User: The target is a DUF4258 domain-containing protein from Methanolobus, possibly just one domain of it, and the design is a 69-residue minibinder.

Target sequence: MGKSDLKHIQDMIIQDKFIVSDHARTRMFQRNVTTDELIKAVNNSSIIEEYPDDRPCPSVLLLGFVNNEAFHVVVADCTDHARIITVYYPAKDKWIENKIRVDDK

Starting binder: DMTVRIFDDDDERDYLVEYKGKTYSFIQDKENGRWRVYADTDERIPLYEFDRDLSLPDMLEISDFLANQ

Backbone model:
Amino acid sequence: MGKSDLKHIQDMIIQDKFIVSDHARTRMFQRNVTTDELIKAVNNSSIIEEYPDDRPCPSVLLLGFVNNEAFHVVVADCTDHARIITVYYPAKDKWIENKIRVDDK
Amino acid sequence: DMTVRIFDDDDERDYLVEYKGKTYSFIQDKENGRWRVYADTDERIPLYEFDRDLSLPDMLEISDFLANQ
Repeated sequence: MGKSDLKHIQDMIIQDKFIVSDHARTRMFQRNVTTDELIKAVNNSSIIEEYPDDRPCPSVLLLGFVNNEAFHVVVADCTDHARIITVYYPAKDKWIENKIRVDDK
Repeated sequence: DMTVRIFDDDDERDYLVEYKGKTYSFIQDKENGRWRVYADTDERIPLYEFDRDLSLPDMLEISDFLANQ
């Protein structure tokens, strides 16, 4: 089973059972997003894409909000911890309503 | 085998690349085309150790793959 459970991910984040990748940490610094804002975004989010075959752990794309702005979080569900892979404010030309990916041919 | 997933911020493009069982973040600045690269493994890896662990032949192989995406 590669399907991720949003509630489980959120529980791990609340319990401080997560790691932020170096890339995600750098991006958060560049975008002035605090760890507390990241936690709040994940706690008020929905899964908009699933990546059950990702290694070493399956991952999902979450749509959440930082200061009322749509914010995307890619998080791996490693069962006993979560790993924040990347974060970003979704580019307007790549996403419909911040949740449906647009092919760019 | 190599696979990639792409995520777009207004200013940068994230390429999440699976290569030889490891995941790397290849980040391209959209204005100037410059790259930065991070390893993303099960273990916490400082940025400076990442730079030492990915060989030039590996970088060239991944770079060529990304150019065709």

What does the site look like?

Advisor: On the target, strand residues Y51, L61, V74, I85 and Y88 offer a hydrophobic surface. Helical H23, R27 and R31 form a polar, positively charged patch, and a loop presents D53, D54, R55 and P56. The starting binder sets F7 against the hydrophobic surface and D9, E12 and D14 against the positive patch. All structures and binding effects here come from computational prediction, not laboratory testing.

User: What happens with D14I in the binder?

Advisor: It is predicted to bind far worse than the starting design. On the binder's second strand, D14 hydrogen-bonds to target H23 and T86 and forms a salt bridge with R27. Isoleucine rests against H23 and Y88, but its side chain can make none of those polar bonds. Binder D11 and E12 pick up bonds to R27 and H23, apparently without compensating.

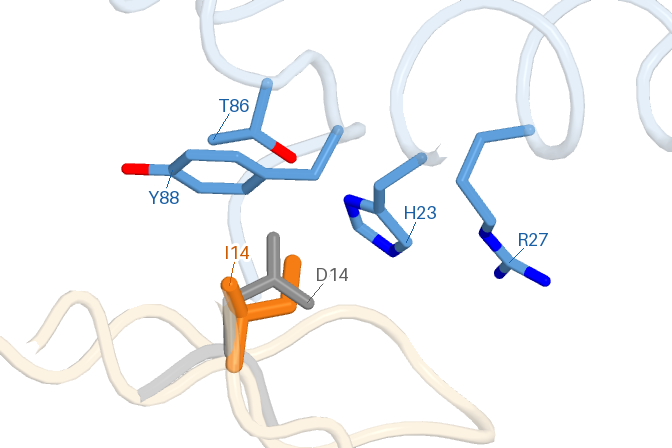
Binder D14I beside target H23, R27, T86 and Y88, with the old side chain gray, the new one orange and target residues blue. Each close-up shows one of several predicted models, with close polar atoms joined by dashes; a bond that most other predictions lack is treated as absent in the text.

User: And E18R, further along that strand?

Advisor: This candidate ranks lower. Binder E18 lies against target R55; arginine keeps that contact, adding a salt bridge to D54 and a hydrogen bond to the R55 backbone. However, binder F7 loses target L61, and binder D14 loses its bond to T86 and its packing against H23. Those losses may outweigh the local gain.

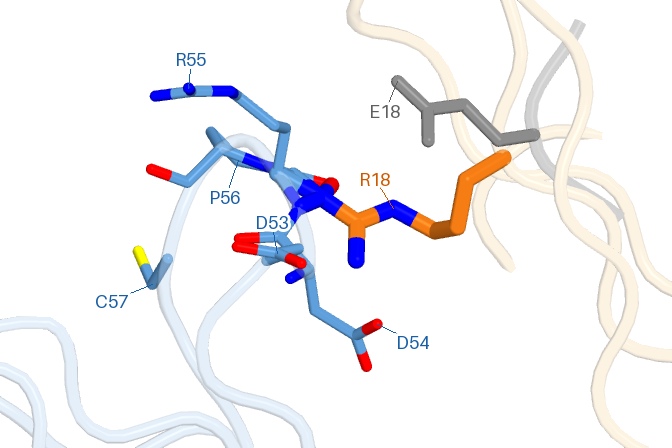
Binder E18R beside the target loop from D53 to C57.

User: How does D14N+E43S fare?

Advisor: It is predicted to diminish binding sharply, and the binder cannot be placed reliably. Asparagine resembles D14 in shape but lacks the charge that pairs with target R27. Binder loop residue E43 has no consistent target contact, so D14N is the likelier cause, though the pair doesn't isolate it.

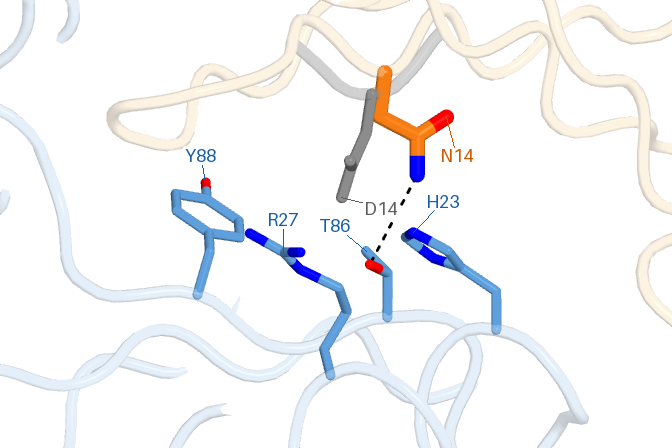
Binder D14N with target H23, R27, T86 and Y88.

User: What about D42G, in that same loop?

Advisor: D42G is predicted to boost binding and becomes the current lead. Binder D42 leans on target P56, whereas glycine, in a shifted pose, forms a backbone-to-backbone hydrogen bond with target D22. Glycine's flexibility and the removal of a negative charge plausibly let the loop approach that acidic residue. The shift has costs, including binder D8's backbone bond to target A91, and it brings binder E18 near the like-charged target D54.

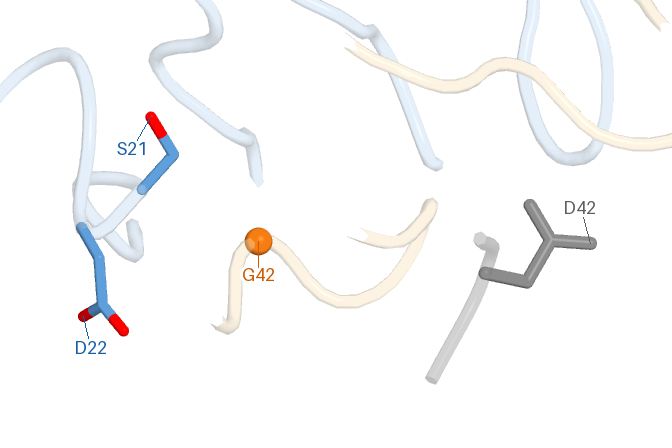
Binder D42G near target S21 and D22, with the old binder laid onto the new pose.

User: What does D14I do in this background?

Advisor: It ranks far below the current lead. Isoleucine touches target H23 and T86, but the aspartate's hydrogen bonds and salt bridge to R27 are gone, as is binder T41's backbone bond to target R83. Filling this space seems no substitute for matching its polarity.

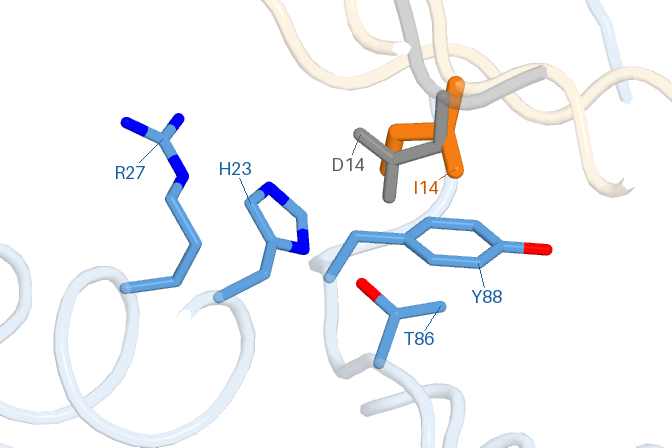
Binder D14I among target H23, R27, T86 and Y88.

User: And T3K, on the first strand?

Advisor: The candidate is predicted to bind worse. Binder T3 makes no lasting target contact, and lysine only grazes target D53, without a salt bridge. Binder D9 gains contact with target Y88, but neither change explains the drop.

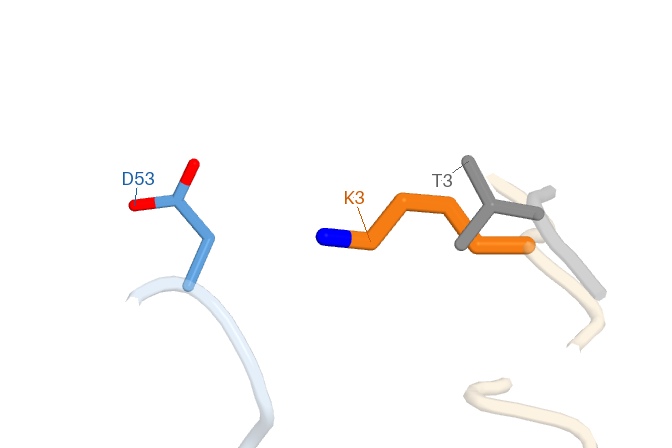
Binder T3K and target D53.

User: How does E18Q+T23S compare?

Advisor: It ranks about level with the current lead, so it isn't kept. Glutamine removes binder E18's negative charge near target D54, settles against that residue and hydrogen-bonds to the R55 backbone. On the binder's third strand, serine preserves both of T23's bonds to that backbone. The chemistry looks favorable, yet the pair shows no net gain.

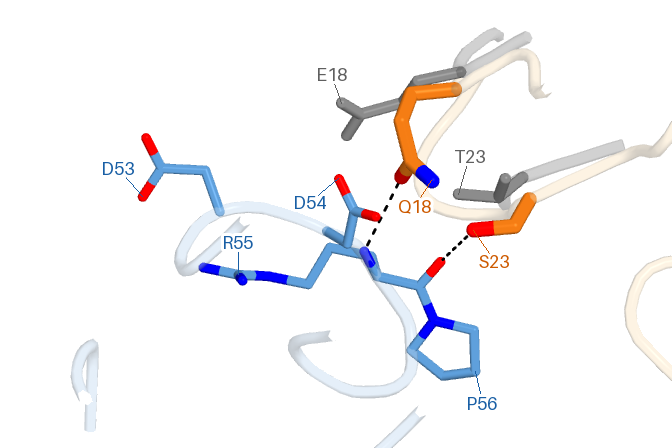
Binder E18Q+T23S alongside target D53, D54, R55 and P56.

User: What comes of D9L+E12Y?

Advisor: Binding is predicted to be much worse, with no dependable placement of the binder. In the current lead, binder loop residue D9 forms salt bridges with target R27 and R31, and E12 forms another with R27. Leucine and tyrosine remove both charges, probably leaving those arginines poorly matched, although the two effects can't be separated.

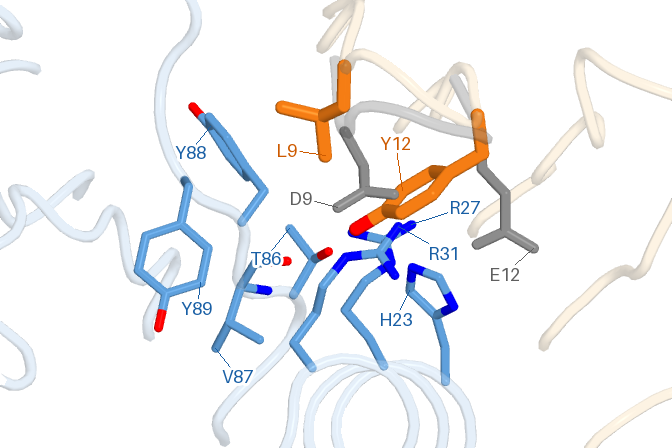
Binder D9L+E12Y, laid onto the earlier design's pose, near target H23, R27, R31 and Y88.

User: And the loop mutation T41K?

Advisor: It ranks lower. Binder T41 hydrogen-bonds through its backbone to target R83; lysine instead forms a salt bridge with target D54 and contacts I85. The pose shifts, binder G42 loses its bond to target D22, and binder R36 approaches the like-charged target R27. The new salt bridge seems a poor trade for the loop's backbone bonds.

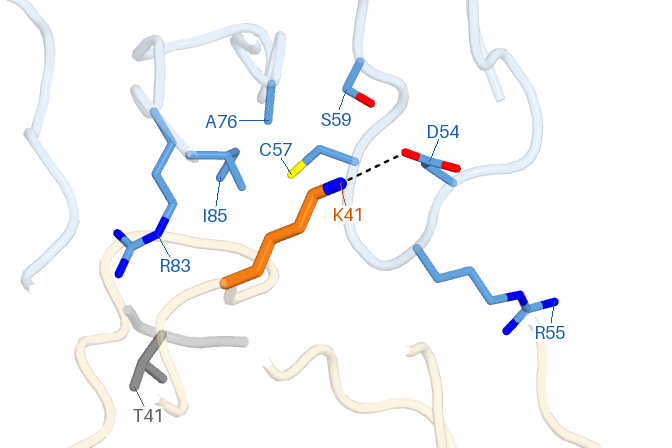
Binder T41K with target D54, R55, R83 and I85.

User: What about F7K+S25M?

Advisor: This pair is predicted to diminish binding greatly, and the model finds no convincing pose. Binder F7, on the first strand, nestles among target Y51, L61, V74 and Y88, where burying a charged lysine should be costly. Binder S25, on the third strand, merely brushes target I85, and methionine's share of the effect is unknown.

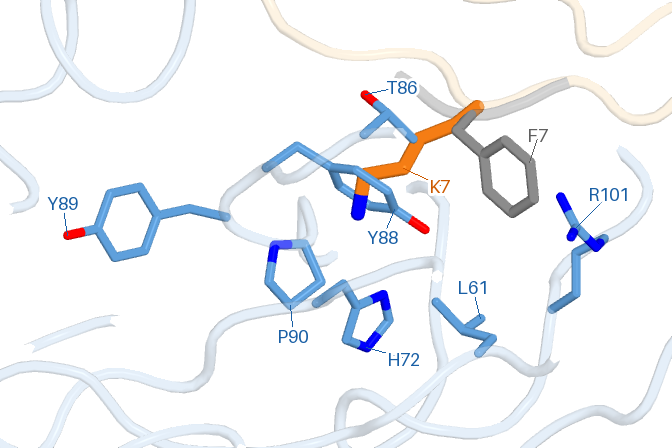
Binder F7K, laid onto the earlier design's pose, near target L61, H72, T86 and Y88.

User: And F7M by itself?

Advisor: F7M ranks far lower, also without a reliable pose. Methionine is hydrophobic, but it is flexible and lacks phenylalanine's flat ring. That suggests the pocket formed by target Y51, L61, V74 and Y88 depends on shape and aromatic packing as well as hydrophobicity.

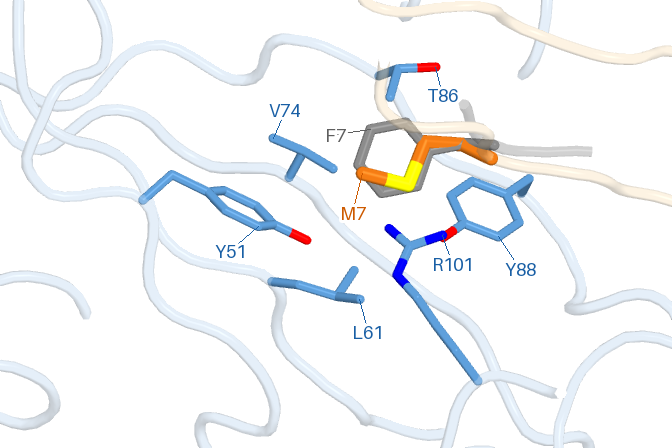
Binder F7M with target Y51, L61, V74 and Y88.

User: What does E12T do?

Advisor: It is predicted to bind worse. Binder E12's salt bridge with target R27 becomes a hydrogen bond from threonine. A short, neutral side chain probably complements the arginine less well, even though binder D9 and D40 gain contacts with target Y88 and P56, respectively.

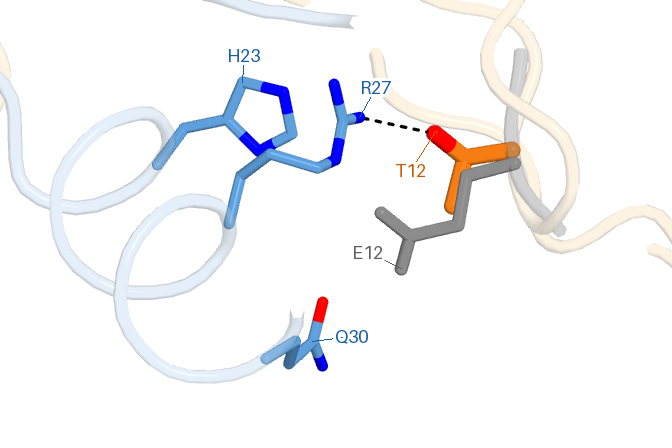
Binder E12T facing target H23, R27 and Q30.

User: How about E18Q+Y48D?

Advisor: The pair ranks higher and becomes the current lead, with D42G retained. Binder Q18 again replaces a likely repulsion from target D54 with close contact and a hydrogen bond to the R55 backbone. Binder loop position 48 has no persistent target contact as either tyrosine or aspartate. Q18 offers the visible explanation, but E18Q+T23S shows no gain, so neither mutation can take the credit alone.

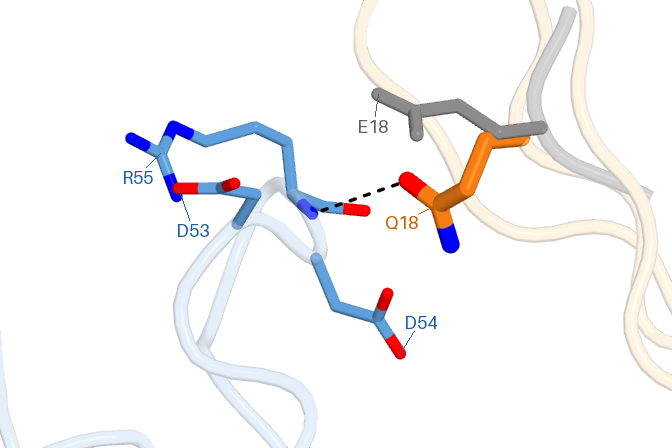
Binder E18Q beside target D53, D54 and R55.

User: And R44E?

Advisor: Predicted binding is essentially unchanged, and the current lead stays. Binder loop residue R44 only skims target D22, while glutamate hydrogen-bonds to it through the backbone. That bond doesn't require a particular side chain, and the charge reversal seems to matter little here.

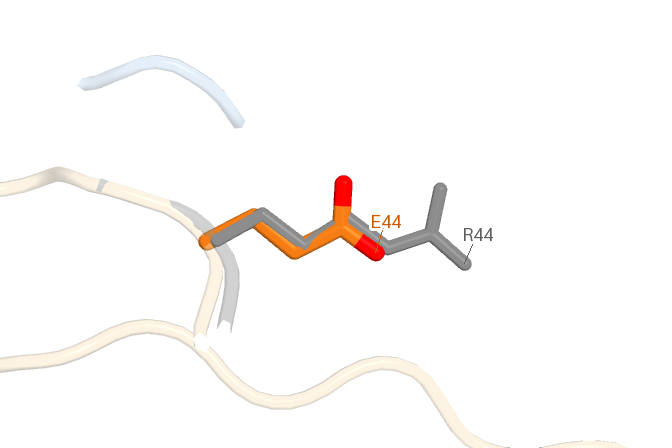
Binder R44E, with no target residue close enough to be drawn.

User: What happens with D14I+K22R?

Advisor: It ranks below the current lead. Isoleucine contacts target H23 and Y88 but gives up D14's polar bonds to H23, T86 and R27, and new salt bridges from binder D10 to R27 and R31 don't make up the difference. On the binder's third strand, position 22 has only glancing contact with target R55 and P56 as lysine or arginine. Given its results alone, D14I is the probable cause.

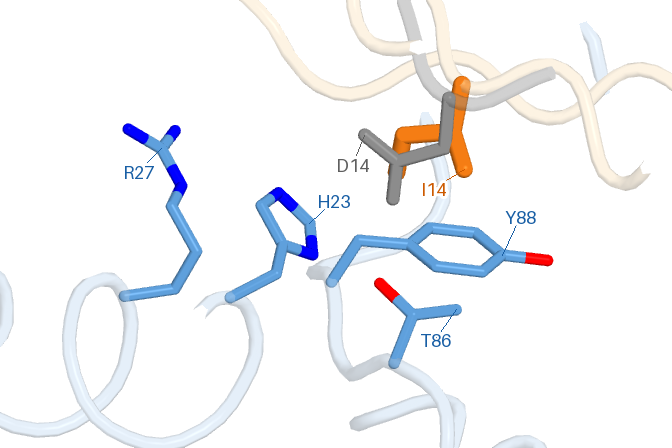
Binder D14I near target H23, R27, T86 and Y88.

User: And E43L?

Advisor: E43L is predicted to diminish binding. Glutamate and leucine at this binder loop position both make only marginal contact with target D22. The binder even gains contacts elsewhere, including D8's backbone bond to target A91, so the contacts leave this result unexplained.

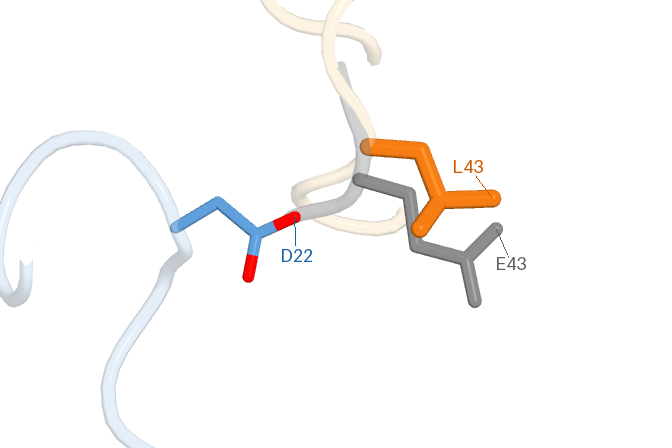
Binder E43L and target D22.

User: How does T3K fare on the current lead?

Advisor: It ranks about the same and isn't carried forward. Binder T3 has no regular target partner, and lysine again just brushes target D53. In neither background does that nearby opposite charge give a predicted benefit.

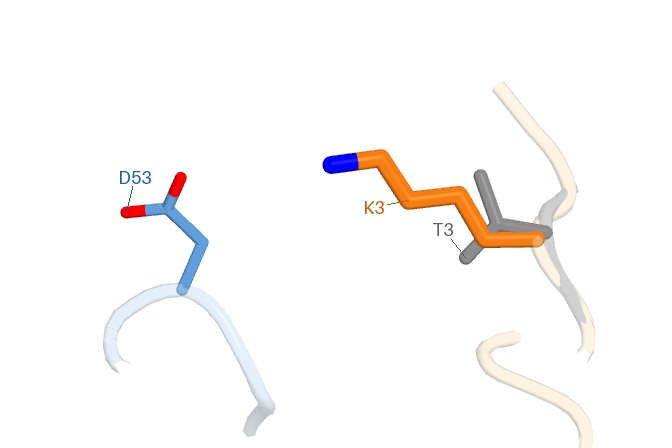
Binder T3K near target D53.

User: Which design comes out best overall?

Advisor: The one carrying D42G+E18Q+Y48D. It ranks far higher than the starting design, and its interface is predicted with confidence.

Final binder: DMTVRIFDDDDERDYLVQYKGKTYSFIQDKENGRWRVYADTGERIPLDEFDRDLSLPDMLEISDFLANQ

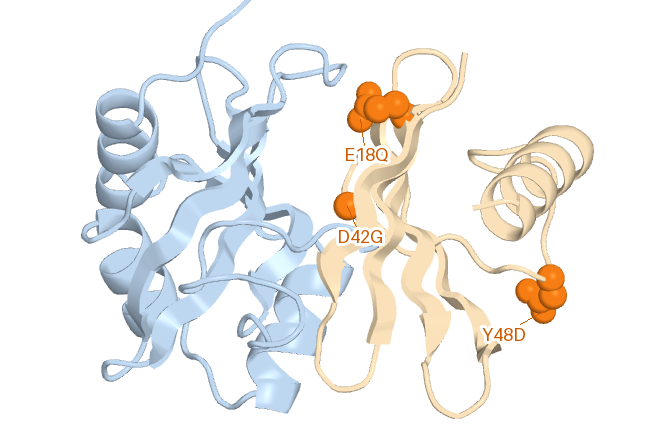
The whole final complex, with the target pale blue, the binder pale orange and side chains that differ from the start as orange spheres.

User: So what does this target want from a binder?

Advisor: The predictions favor an aromatic anchor next to an acidic cluster. Binder F7 fills the pocket of target Y51, L61, V74 and Y88, where even methionine falls short. Binder D14 suits target H23, T86 and R27 by combining hydrogen bonding with negative charge, while binder D9 and E12 supply further carboxylates to the R27 and R31 patch.

Around that core, the predictions favor bonds involving the backbone: binder G42 to target D22, T41 to target R83, and Q18 and T23 to target R55. Glycine suits position 42, and a neutral amide at 18 fits beside target D54, though its gain appears only together with Y48D. Binder R5's salt bridge to target D54, L16 against I85, and I27 and Y38 against H23 persist, but their importance is untested.

The predictions argue against replacing the F7 ring, neutralizing the acidic cluster, or placing leucine at 43. They also give no reason to add positive charges near target D53 and D54: at binder positions 3, 18 and 41, these never rank higher, even when a new salt bridge forms.